# A nanobody against SutR, change by change

The starting design is a 125-residue nanobody modelled against SutR, an HTH-type transcriptional regulator from Comamonadaceae. Its CDR3 lies along the target's helices, while CDR2 meets the neighbouring loops. All structures and effects described here are computed predictions, untested by experiment.

Target: MNAFVEDFGVAVRQLREAHGWSQEQLAERSDLNRSYVGEVERGRVIPSIVTAHKLATALEINIVHLLSRCEQLGQSRLARRINLAAIAC

Starting binder: QVQLQESGGGLVQPGGSLRLSCAASGFTVSDFLMGWFRQAPGKEREFVAASLWKYGSTNYADSVKGRFTISTDNAKNTVYLQMNSLNSGDTAVYYCAALDIDSSEPGGRFGYGYWGQGTQVTVSS

Backbone model:
């Protein structure tokens, strides 16, 4: 799976944990299967746009802001790799 | 600048009650996901309660459900945690935290970007 899908999964997990919800509770709120929510969070499946919107609605966040969080996570990951390379040199 | 200041902690007898306050400045509490966490000595910080006022949602850890109530006073820009029927398992430092749900910035611990310094709650046996 590509890095963006993994970043989306991390963003979903972080927001779920911020609300204090289990994966089961998020699945119920989003009308998704519990095991599927787990796979999304681990970046093992590529959610459709409709699925991503269901998750955003359940997490009480605008889908634009959820995706913006995904992009920021990717930028932070790249910045950490650059910093490690600079240190190793 | 964003600031969170907890107050209301102290020593209480088992079965007693306390109300914790979290006064916020630099943002509007009704627009943020506001959370309460706690950390007992030697344990990891754990979720207690959260509220996102503008969506009308609240959630509680199973261990406090029915005993604790999170609430918001928008006029005072303050979040409360009413703690009833306290027992020794509730002894911990309690932290207020805030998450800007509309920010693109990933938060810190548990996704929350802003934390208070904590207030001690001790339930005497």
């Amino acid at each position: 799976m590509n890095a963006f899908v993994e970043d989306f999964g991390v963003a979903v997990r972080q927001l779920r944990e911020a609300h204090g919800w289990s994966q089961e509770q998020l699945a119920e709120r989003s009308d998704l299967n519990r095991s599927y929510v787990g796979e999304v969070e681990r970046g093992r499946v590529i959610p459709s746009i409709v699925t991503a919107h269901k998750l955003a609605t359940a997490l009480e966040i605008n889908i634009v802001h959820l995706l913006s969080r995904c992009e920021q996570l990717g930028q932070s990951r790249l910045a950490r790799r650059i910093n490690l390379a600079a240190i190793a040199c | 600048q964003v600031q969170l200041q907890e107050s209301g902690g102290g020593l209480v007898q088992p079965g007693g009650s306390l109300r914790l306050s979290c006064a916020a400045s630099g943002f509007t509490v009704s627009d943020f996901l506001m959370g309460w966490f706690r950390q007992a000595p030697g344990k990891e910080r754990e979720f207690v309660a959260a509220s996102l006022w503008k969506y009308g949602s609240t959630n509680y850890a199973d261990s406090v459900k029915g005993r604790f109530t999170i609430s918001t006073d928008n006029a005072k820009n303050t979040v409360y945690l009413q703690m009833n029927s306290l027992n020794s398992g509730d002894t911990a430092v309690y932290y207020c935290a805030a998450l800007d749900i509309d920010s693109s910035e990933p938060g810190g611990r548990f996704g929350y970007g802003y934390w208070g310094q904590g207030t001690q709650v001790t339930v005497s046996s």

Numbering is sequential along each chain and follows no antibody scheme. Changes always refer to the binder, and each variant is compared with the template, the best design so far.

## The target's loops and the tip of CDR3

Binder Asn59 hydrogen-bonds to the backbone of target His19 and Gly20, Asp102 to target His65, and Tyr112 to the backbone of target Ala18. Does predicted binding go up, go down or stay flat after p.Asn59Thr, p.Asp102Leu and p.Tyr112Asp?

Far down, with no reliable placement of the binder. Disturbing three hydrogen-bonding sites may be too much, though their shares cannot be separated.

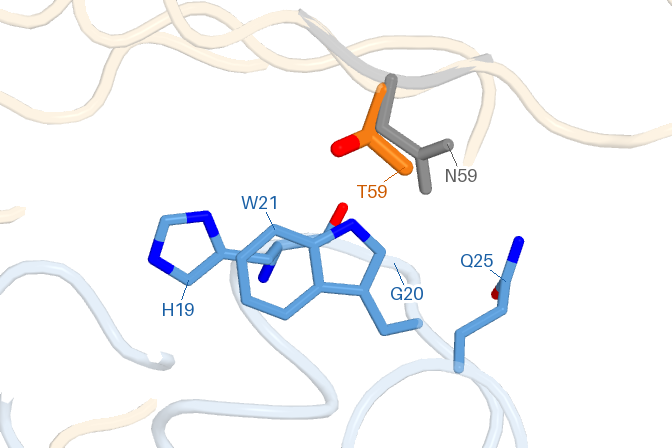
The p.Asn59Thr change, laid onto the template's pose near target His19, Gly20 and Trp21, with the old side chain gray, the new orange and target residues blue. Throughout, dashed lines are the polar contacts of just the one model drawn; the text follows the consensus of the predictions, so the two can differ.

Binder Leu52 grazes target Glu60, and Pro106 rests against target Gln72 and Leu73. Could p.Leu52Asn with p.Pro106Leu give a tighter hold?

Yes, a tighter hold is predicted, and this becomes the template. Asn52 hydrogen-bonds to Glu60 and Leu106 keeps proline's partners, although binder Ser103 loses its backbone bond to target Arg69. An amide plausibly suits a carboxylate better than leucine does, but neither change is tested alone.

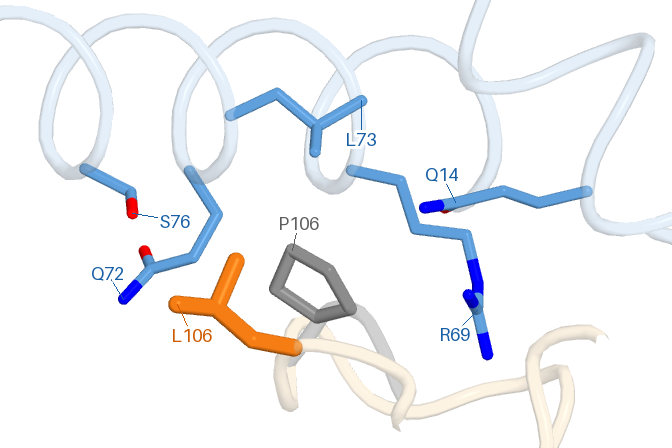
The p.Pro106Leu change beside target Arg69, Gln72 and Leu73.

Binder Asn59 bonds to the target's loop backbone, Ser104 brushes target Ser68 and Gln72, and Gly111 skims target Gln14. In your opinion, do p.Asn59Leu, p.Ser104Thr and p.Gly111Pro push affinity up or down?

Sharply down, by prediction, and the pose becomes uncertain. Leucine cannot replace the amide's hydrogen bonds, and proline may constrain CDR3.

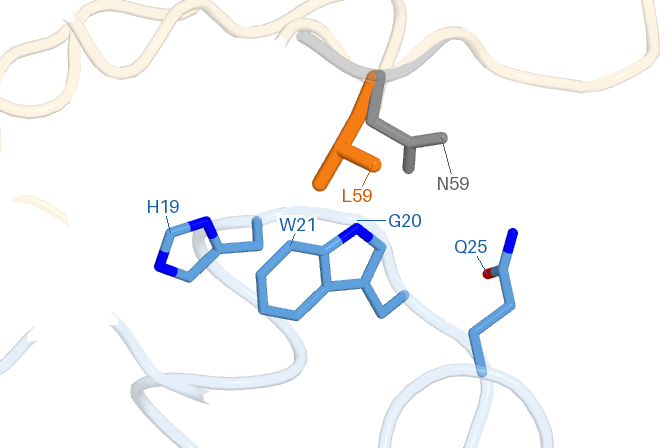
The p.Asn59Leu change, laid onto the template's pose near target His19, Gly20 and Trp21.

Binder Ile101 sits against target Ile61, and Leu106 against target Gln72 and Leu73. What is the expected outcome of p.Ile101Trp with p.Leu106Pro?

Probably unchanged binding, so the template stays. Trp101 reaches target Leu15 as well as Ile61, while Pro106 makes no lasting contact. A backbone bond to target Arg69 passes from binder Asp100 to Gly111. Gains and losses may cancel.

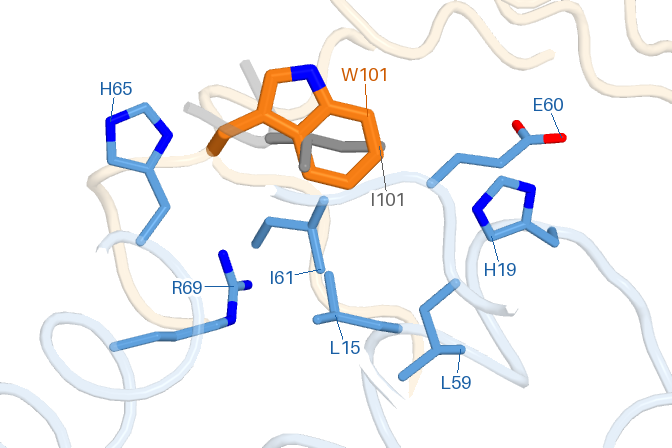
The p.Ile101Trp change near target Leu15 and Ile61.

Binder Trp53 has no regular partner, Leu106 meets target Gln72 and Leu73, and Gly111 skims target Gln14. What is your verdict on p.Trp53Ser, p.Leu106Pro and p.Gly111Asn: tighter, looser or the same?

Tighter in the model, and all three are carried forward. The new residues make little contact themselves. Elsewhere, binder Ile101 gains target Leu15, Phe110 gains target Ala11, and Ser103 recovers its bond to target Arg69, suggesting that CDR3 settles differently.

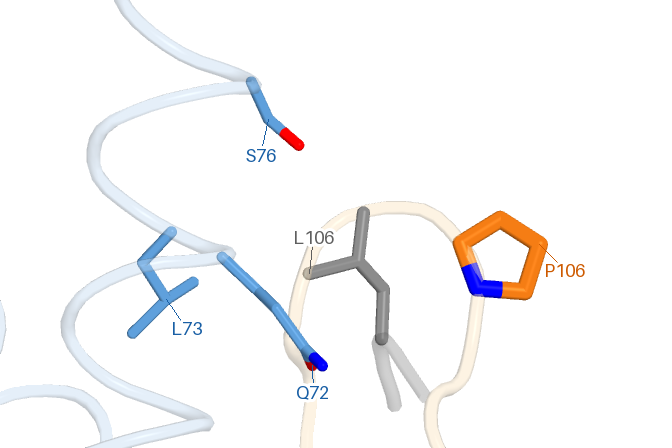
The p.Leu106Pro change near target Gln72, Leu73 and Ser76.

## Around target Ala18 and His19

Binder Ala50 lies against target His19, and Arg109 makes a backbone hydrogen bond with target Arg69. Is predicted binding up, down or flat after p.Ala50His and p.Arg109Leu?

Far down, with no dependable pose. Histidine may crowd the space alanine fills. Leucine could still make a backbone bond, so any cost at 109 is harder to explain.

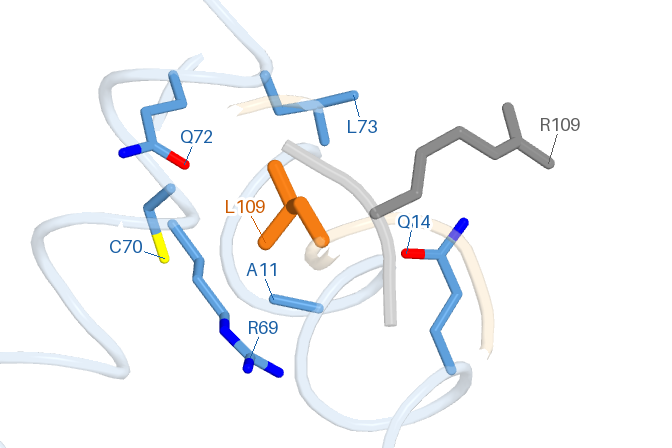
The p.Arg109Leu change near target Gln14, Arg69 and Gln72.

Binder Leu33 covers target Ala18 and His19, Asn52 bonds to target Glu60, and Asp100 has a backbone bond with target Arg69. Could p.Leu33Phe, p.Asn52Phe and p.Asp100His strengthen the hold?

No, a much looser hold is predicted, without a settled pose. The rings may be too bulky, and Phe52 cannot donate a side-chain hydrogen bond to Glu60.

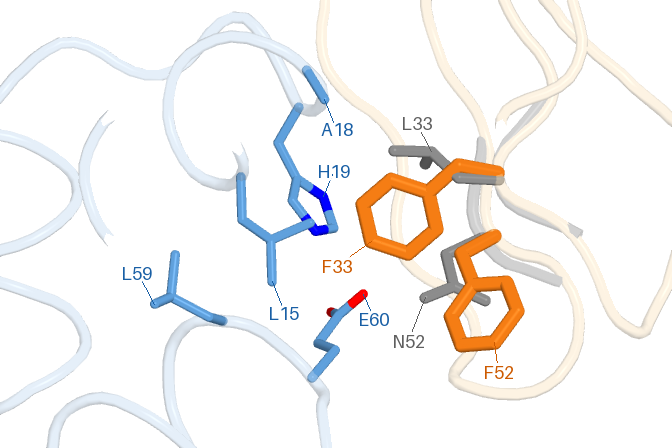
The p.Leu33Phe and p.Asn52Phe changes, laid onto the template's pose near target Ala18, His19 and Glu60.

Binder Leu33 covers target Ala18 and His19, while Glu105 leans on target Arg69. Which way would you say p.Leu33Ala and p.Glu105Gln move affinity?

Steeply down in the prediction, which finds no convincing placement. Alanine may leave a gap, and glutamine removes a negative charge beside arginine. Either could matter.

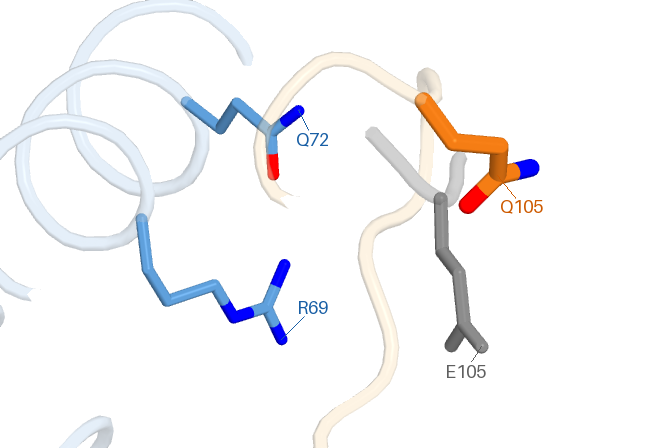
The p.Glu105Gln change beside target Arg69 and Gln72.

Binder Asn59 bonds to the backbone of target His19 and Gly20. Gly108 lightly meets target Gln14, Arg69, Gln72 and Leu73, and Asn111 grazes Gln14. What should be expected of p.Asn59Leu, p.Gly108Leu and p.Asn111Gly?

Probably greatly diminished binding, with the pose unresolved. Leu59 again lacks the amide, and Leu108 may not fit where glycine does.

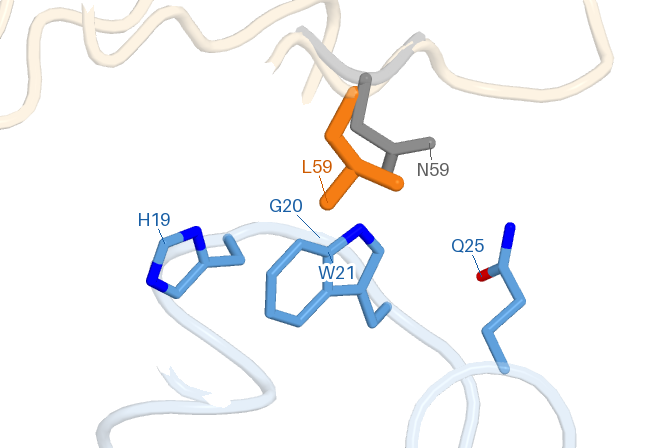
The p.Asn59Leu change, laid onto the template's pose beside target His19, Gly20, Trp21 and Gln25.

Binder Ala50 touches target His19, and Leu99 brushes target Leu15 and Ala18. Is binding tighter, looser or the same with p.Ala50Leu and p.Leu99Ile?

Much looser, the model suggests, and it cannot place the binder reliably. Together with the histidine variant, this hints at little room at 50, although isoleucine's branching at 99 could contribute.

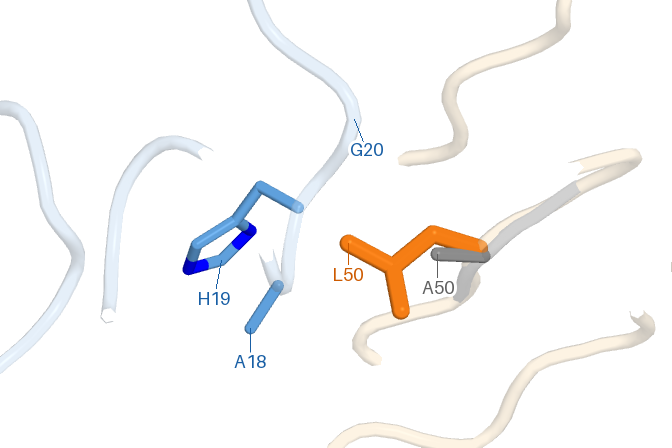
The p.Ala50Leu change, laid onto the template's pose near target Ala18, His19 and Gly20.

Binder Tyr55 rests against target Glu60, and Tyr112 both touches target Ala18 and bonds to its backbone. Up, down or flat: where does predicted binding go after p.Tyr55Phe and p.Tyr112Met?

Down. Both replacements keep their packing, but the Ala18 hydrogen bond disappears, a plausible cost of losing the hydroxyl at 112. CDR3 also trades contacts: binder Ile101 and Phe110 lose some, while Ser104 and Asn111 gain some.

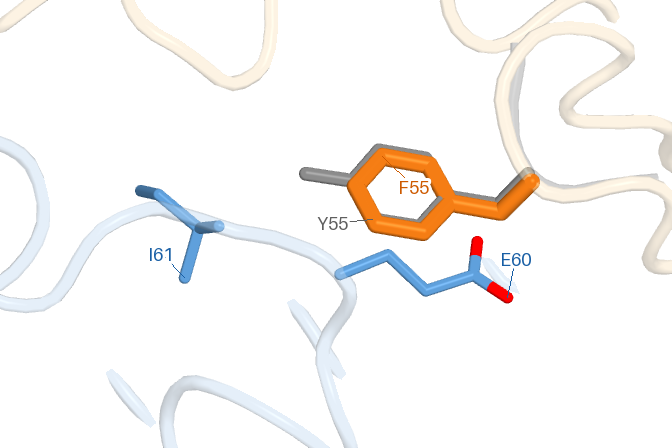
The p.Tyr55Phe change beside target Glu60 and Ile61.

Binder Leu33 covers target Ala18 and His19, and Asn111 grazes target Gln14. Could p.Leu33Gln with p.Asn111Ser tighten the grip?

No, the predicted grip is far looser and the pose unclear. Larger, smaller and polar replacements at 33 all accompany steep losses, suggesting that leucine's size and nonpolar surface both matter, though each comes with other changes.

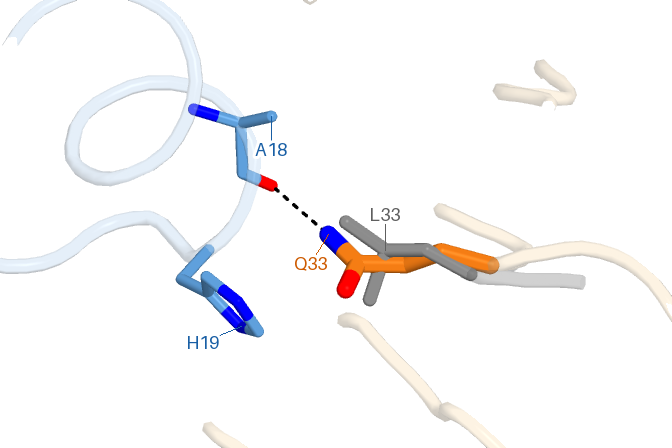
The p.Leu33Gln change beside target Ala18 and His19.

Binder Asn59 bonds to the target's loop and touches target Trp21, while Ser104 skims target Arg69 and Gln72. Do you think p.Asn59Pro and p.Ser104Asn raise or lower affinity?

They lower predicted affinity greatly, leaving no trustworthy pose. Proline lacks the amide and may distort the strand. Threonine and leucine at 59 accompany similar losses, so asparagine's reach and bonding seem important.

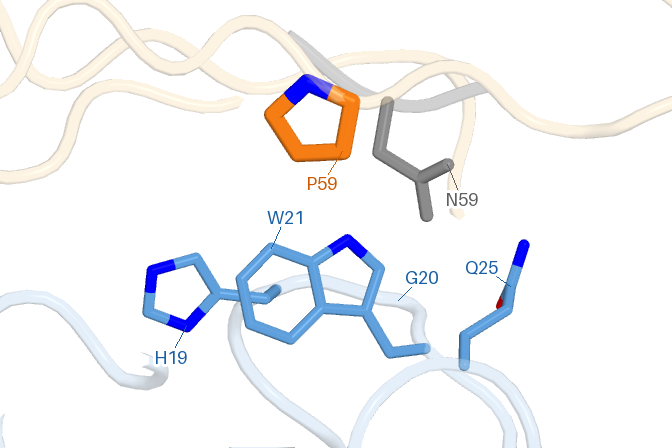
The p.Asn59Pro change near target His19, Gly20 and Trp21.

## CDR3 along the helices, and the Glu60 contact

Binder Phe110 contacts target Ala11, Gln14, Leu15, Ile61, Leu66 and Arg69, with a backbone bond to Gln14. Binder Gly113 has no steady partner. What is the expected result of p.Phe110Asn with p.Gly113Asp?

Probably improved binding, and this becomes the template. Asn110 only grazes target Ala18, and Asp113 has no lasting contact. Binder Ser104 now meets target Ser68, and Pro106 meets target Gln72 and Leu73. CDR3 may sit more favorably, but the contacts do not explain why giving up so much packing is tolerated.

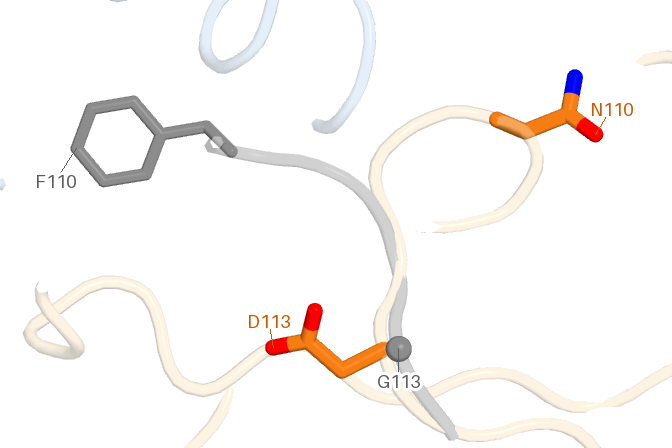
The p.Phe110Asn and p.Gly113Asp changes, with the old binder laid onto the new pose and no target residue close enough to draw.

Binder Asp102 bonds to target His65, Ser103 uses its backbone to bond to target Arg69, and Ser104 touches target Ser68. How do you judge p.Asp102Glu, p.Ser103Gly and p.Ser104Glu: tighter, looser or the same?

About the same in the model, so the template stands. These contacts all survive, with added backbone bonds from binder Glu102 to His65 and Asp100 to Arg69. Glutamate preserves the charge at 102 and glycine can still bond through its backbone, which may explain the tolerance.

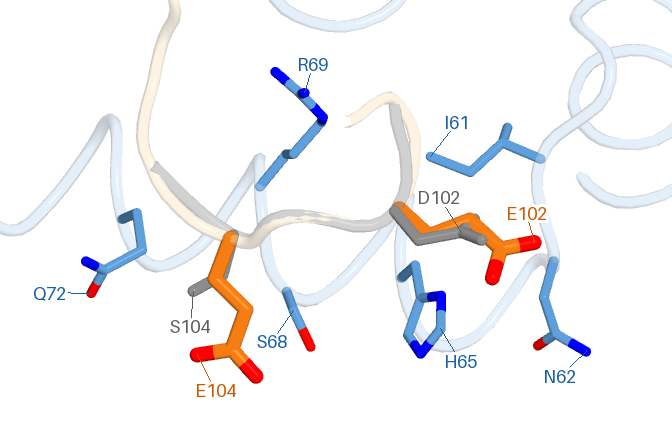
The p.Asp102Glu and p.Ser104Glu changes near target His65, Ser68 and Arg69.

Binder Tyr55 lies against target Glu60, and Asp102 touches and bonds to target His65. Does predicted binding rise, fall or stay flat after p.Tyr55Leu and p.Asp102Ser?

It falls a long way, and the pose shifts. Leu55 still meets Glu60, but Ser102 keeps only a backbone bond to His65. Binder Ser103, Ser104 and Pro106 lose target Arg69, Ser68 and Gln72, respectively. The carboxylate may anchor this stretch, though losing the ring at 55 could also count.

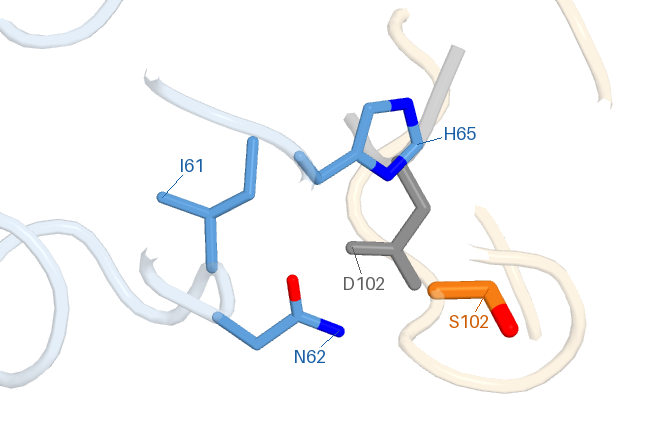
The p.Asp102Ser change near target Ile61, Asn62 and His65.

Binder Asn52 bonds to target Glu60, and Asn111 now bonds to target Glu17 and the backbone of target Gln14. Could p.Asn52Leu with p.Asn111Gly give a firmer hold?

No, a much weaker one is predicted. Leu52 touches Glu60 without bonding, and Gly111 has no stable contact. Both reversions remove hydrogen bonds, the likely cause, but their effects are not separated.

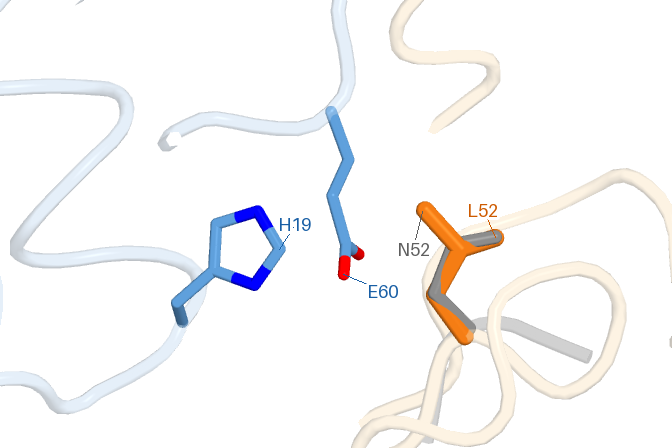
The p.Asn52Leu change near target His19 and Glu60.

Binder Ser103 has a backbone bond with target Arg69, and Asn111 bonds to target Gln14 and Glu17. In your view, do p.Ser103Asp and p.Asn111Phe push affinity up or down?

Down, according to the model. Phe111 spreads across target Gln14, Leu15, Ala18 and Arg69 but loses asparagine's bonds. Asp103 disengages, while binder Ser104 leaves target Ser68 and joins Pro106 at Arg69. The added packing apparently fails to repay the lost polar contacts.

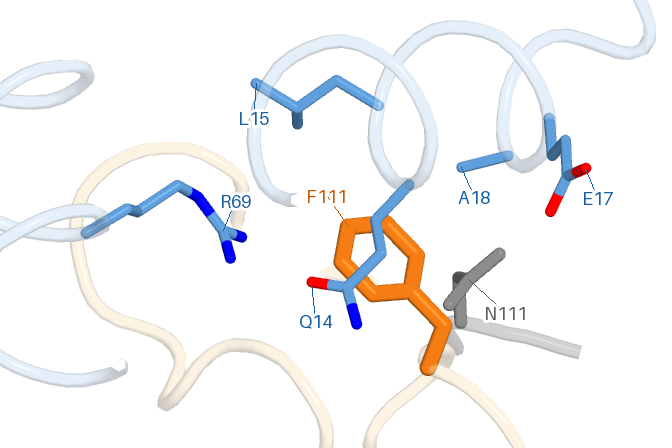
The p.Asn111Phe change among target Gln14, Leu15, Glu17, Ala18 and Arg69.

## The whole interface

The best design carries p.Leu52Asn, p.Trp53Ser, p.Phe110Asn, p.Gly111Asn and p.Gly113Asp. It is predicted to bind far better than the starting design, with a confidently modelled interface.

Final binder: QVQLQESGGGLVQPGGSLRLSCAASGFTVSDFLMGWFRQAPGKEREFVAASNSKYGSTNYADSVKGRFTISTDNAKNTVYLQMNSLNSGDTAVYYCAALDIDSSEPGGRNNYDYWGQGTQVTVSS

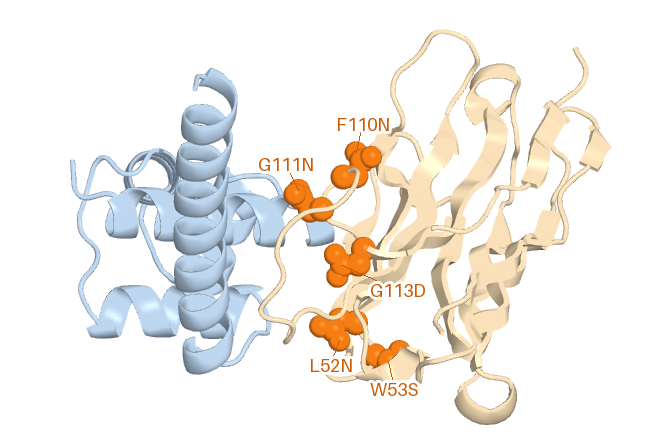
The final complex, with the target pale blue, the binder pale orange and side chains that differ from the start as orange spheres.

## What this target wants

Because the changes come in groups, preferences at single positions remain inferences. Around target Ala18 to Trp21, the predictions favor a close fit: binder Leu33, a small Ala50 and framework Phe47 for packing, with Asn59 and Tyr112 bonding to the target's backbone.

At the target's acidic residues they favor hydrogen-bond donors: binder Asn52 and Ser57 for Glu60, with Tyr55 alongside, and binder Asn111 for Glu17 and the Gln14 backbone. Target Ile61 suits a hydrophobic side chain at binder 101, and target His65 an acidic one at 102. Binder 103 bonds to target Arg69 through its backbone, as serine or glycine, while Ser104 and Pro106 follow the helix from target Ser68 to Leu73.

The predictions argue against adding bulk at binder 50, replacing Leu33 or Asn59, dropping the acid at 102, and exchanging the amides at 52 and 111 for nonpolar residues. Extra contact area alone does not reliably improve predicted binding.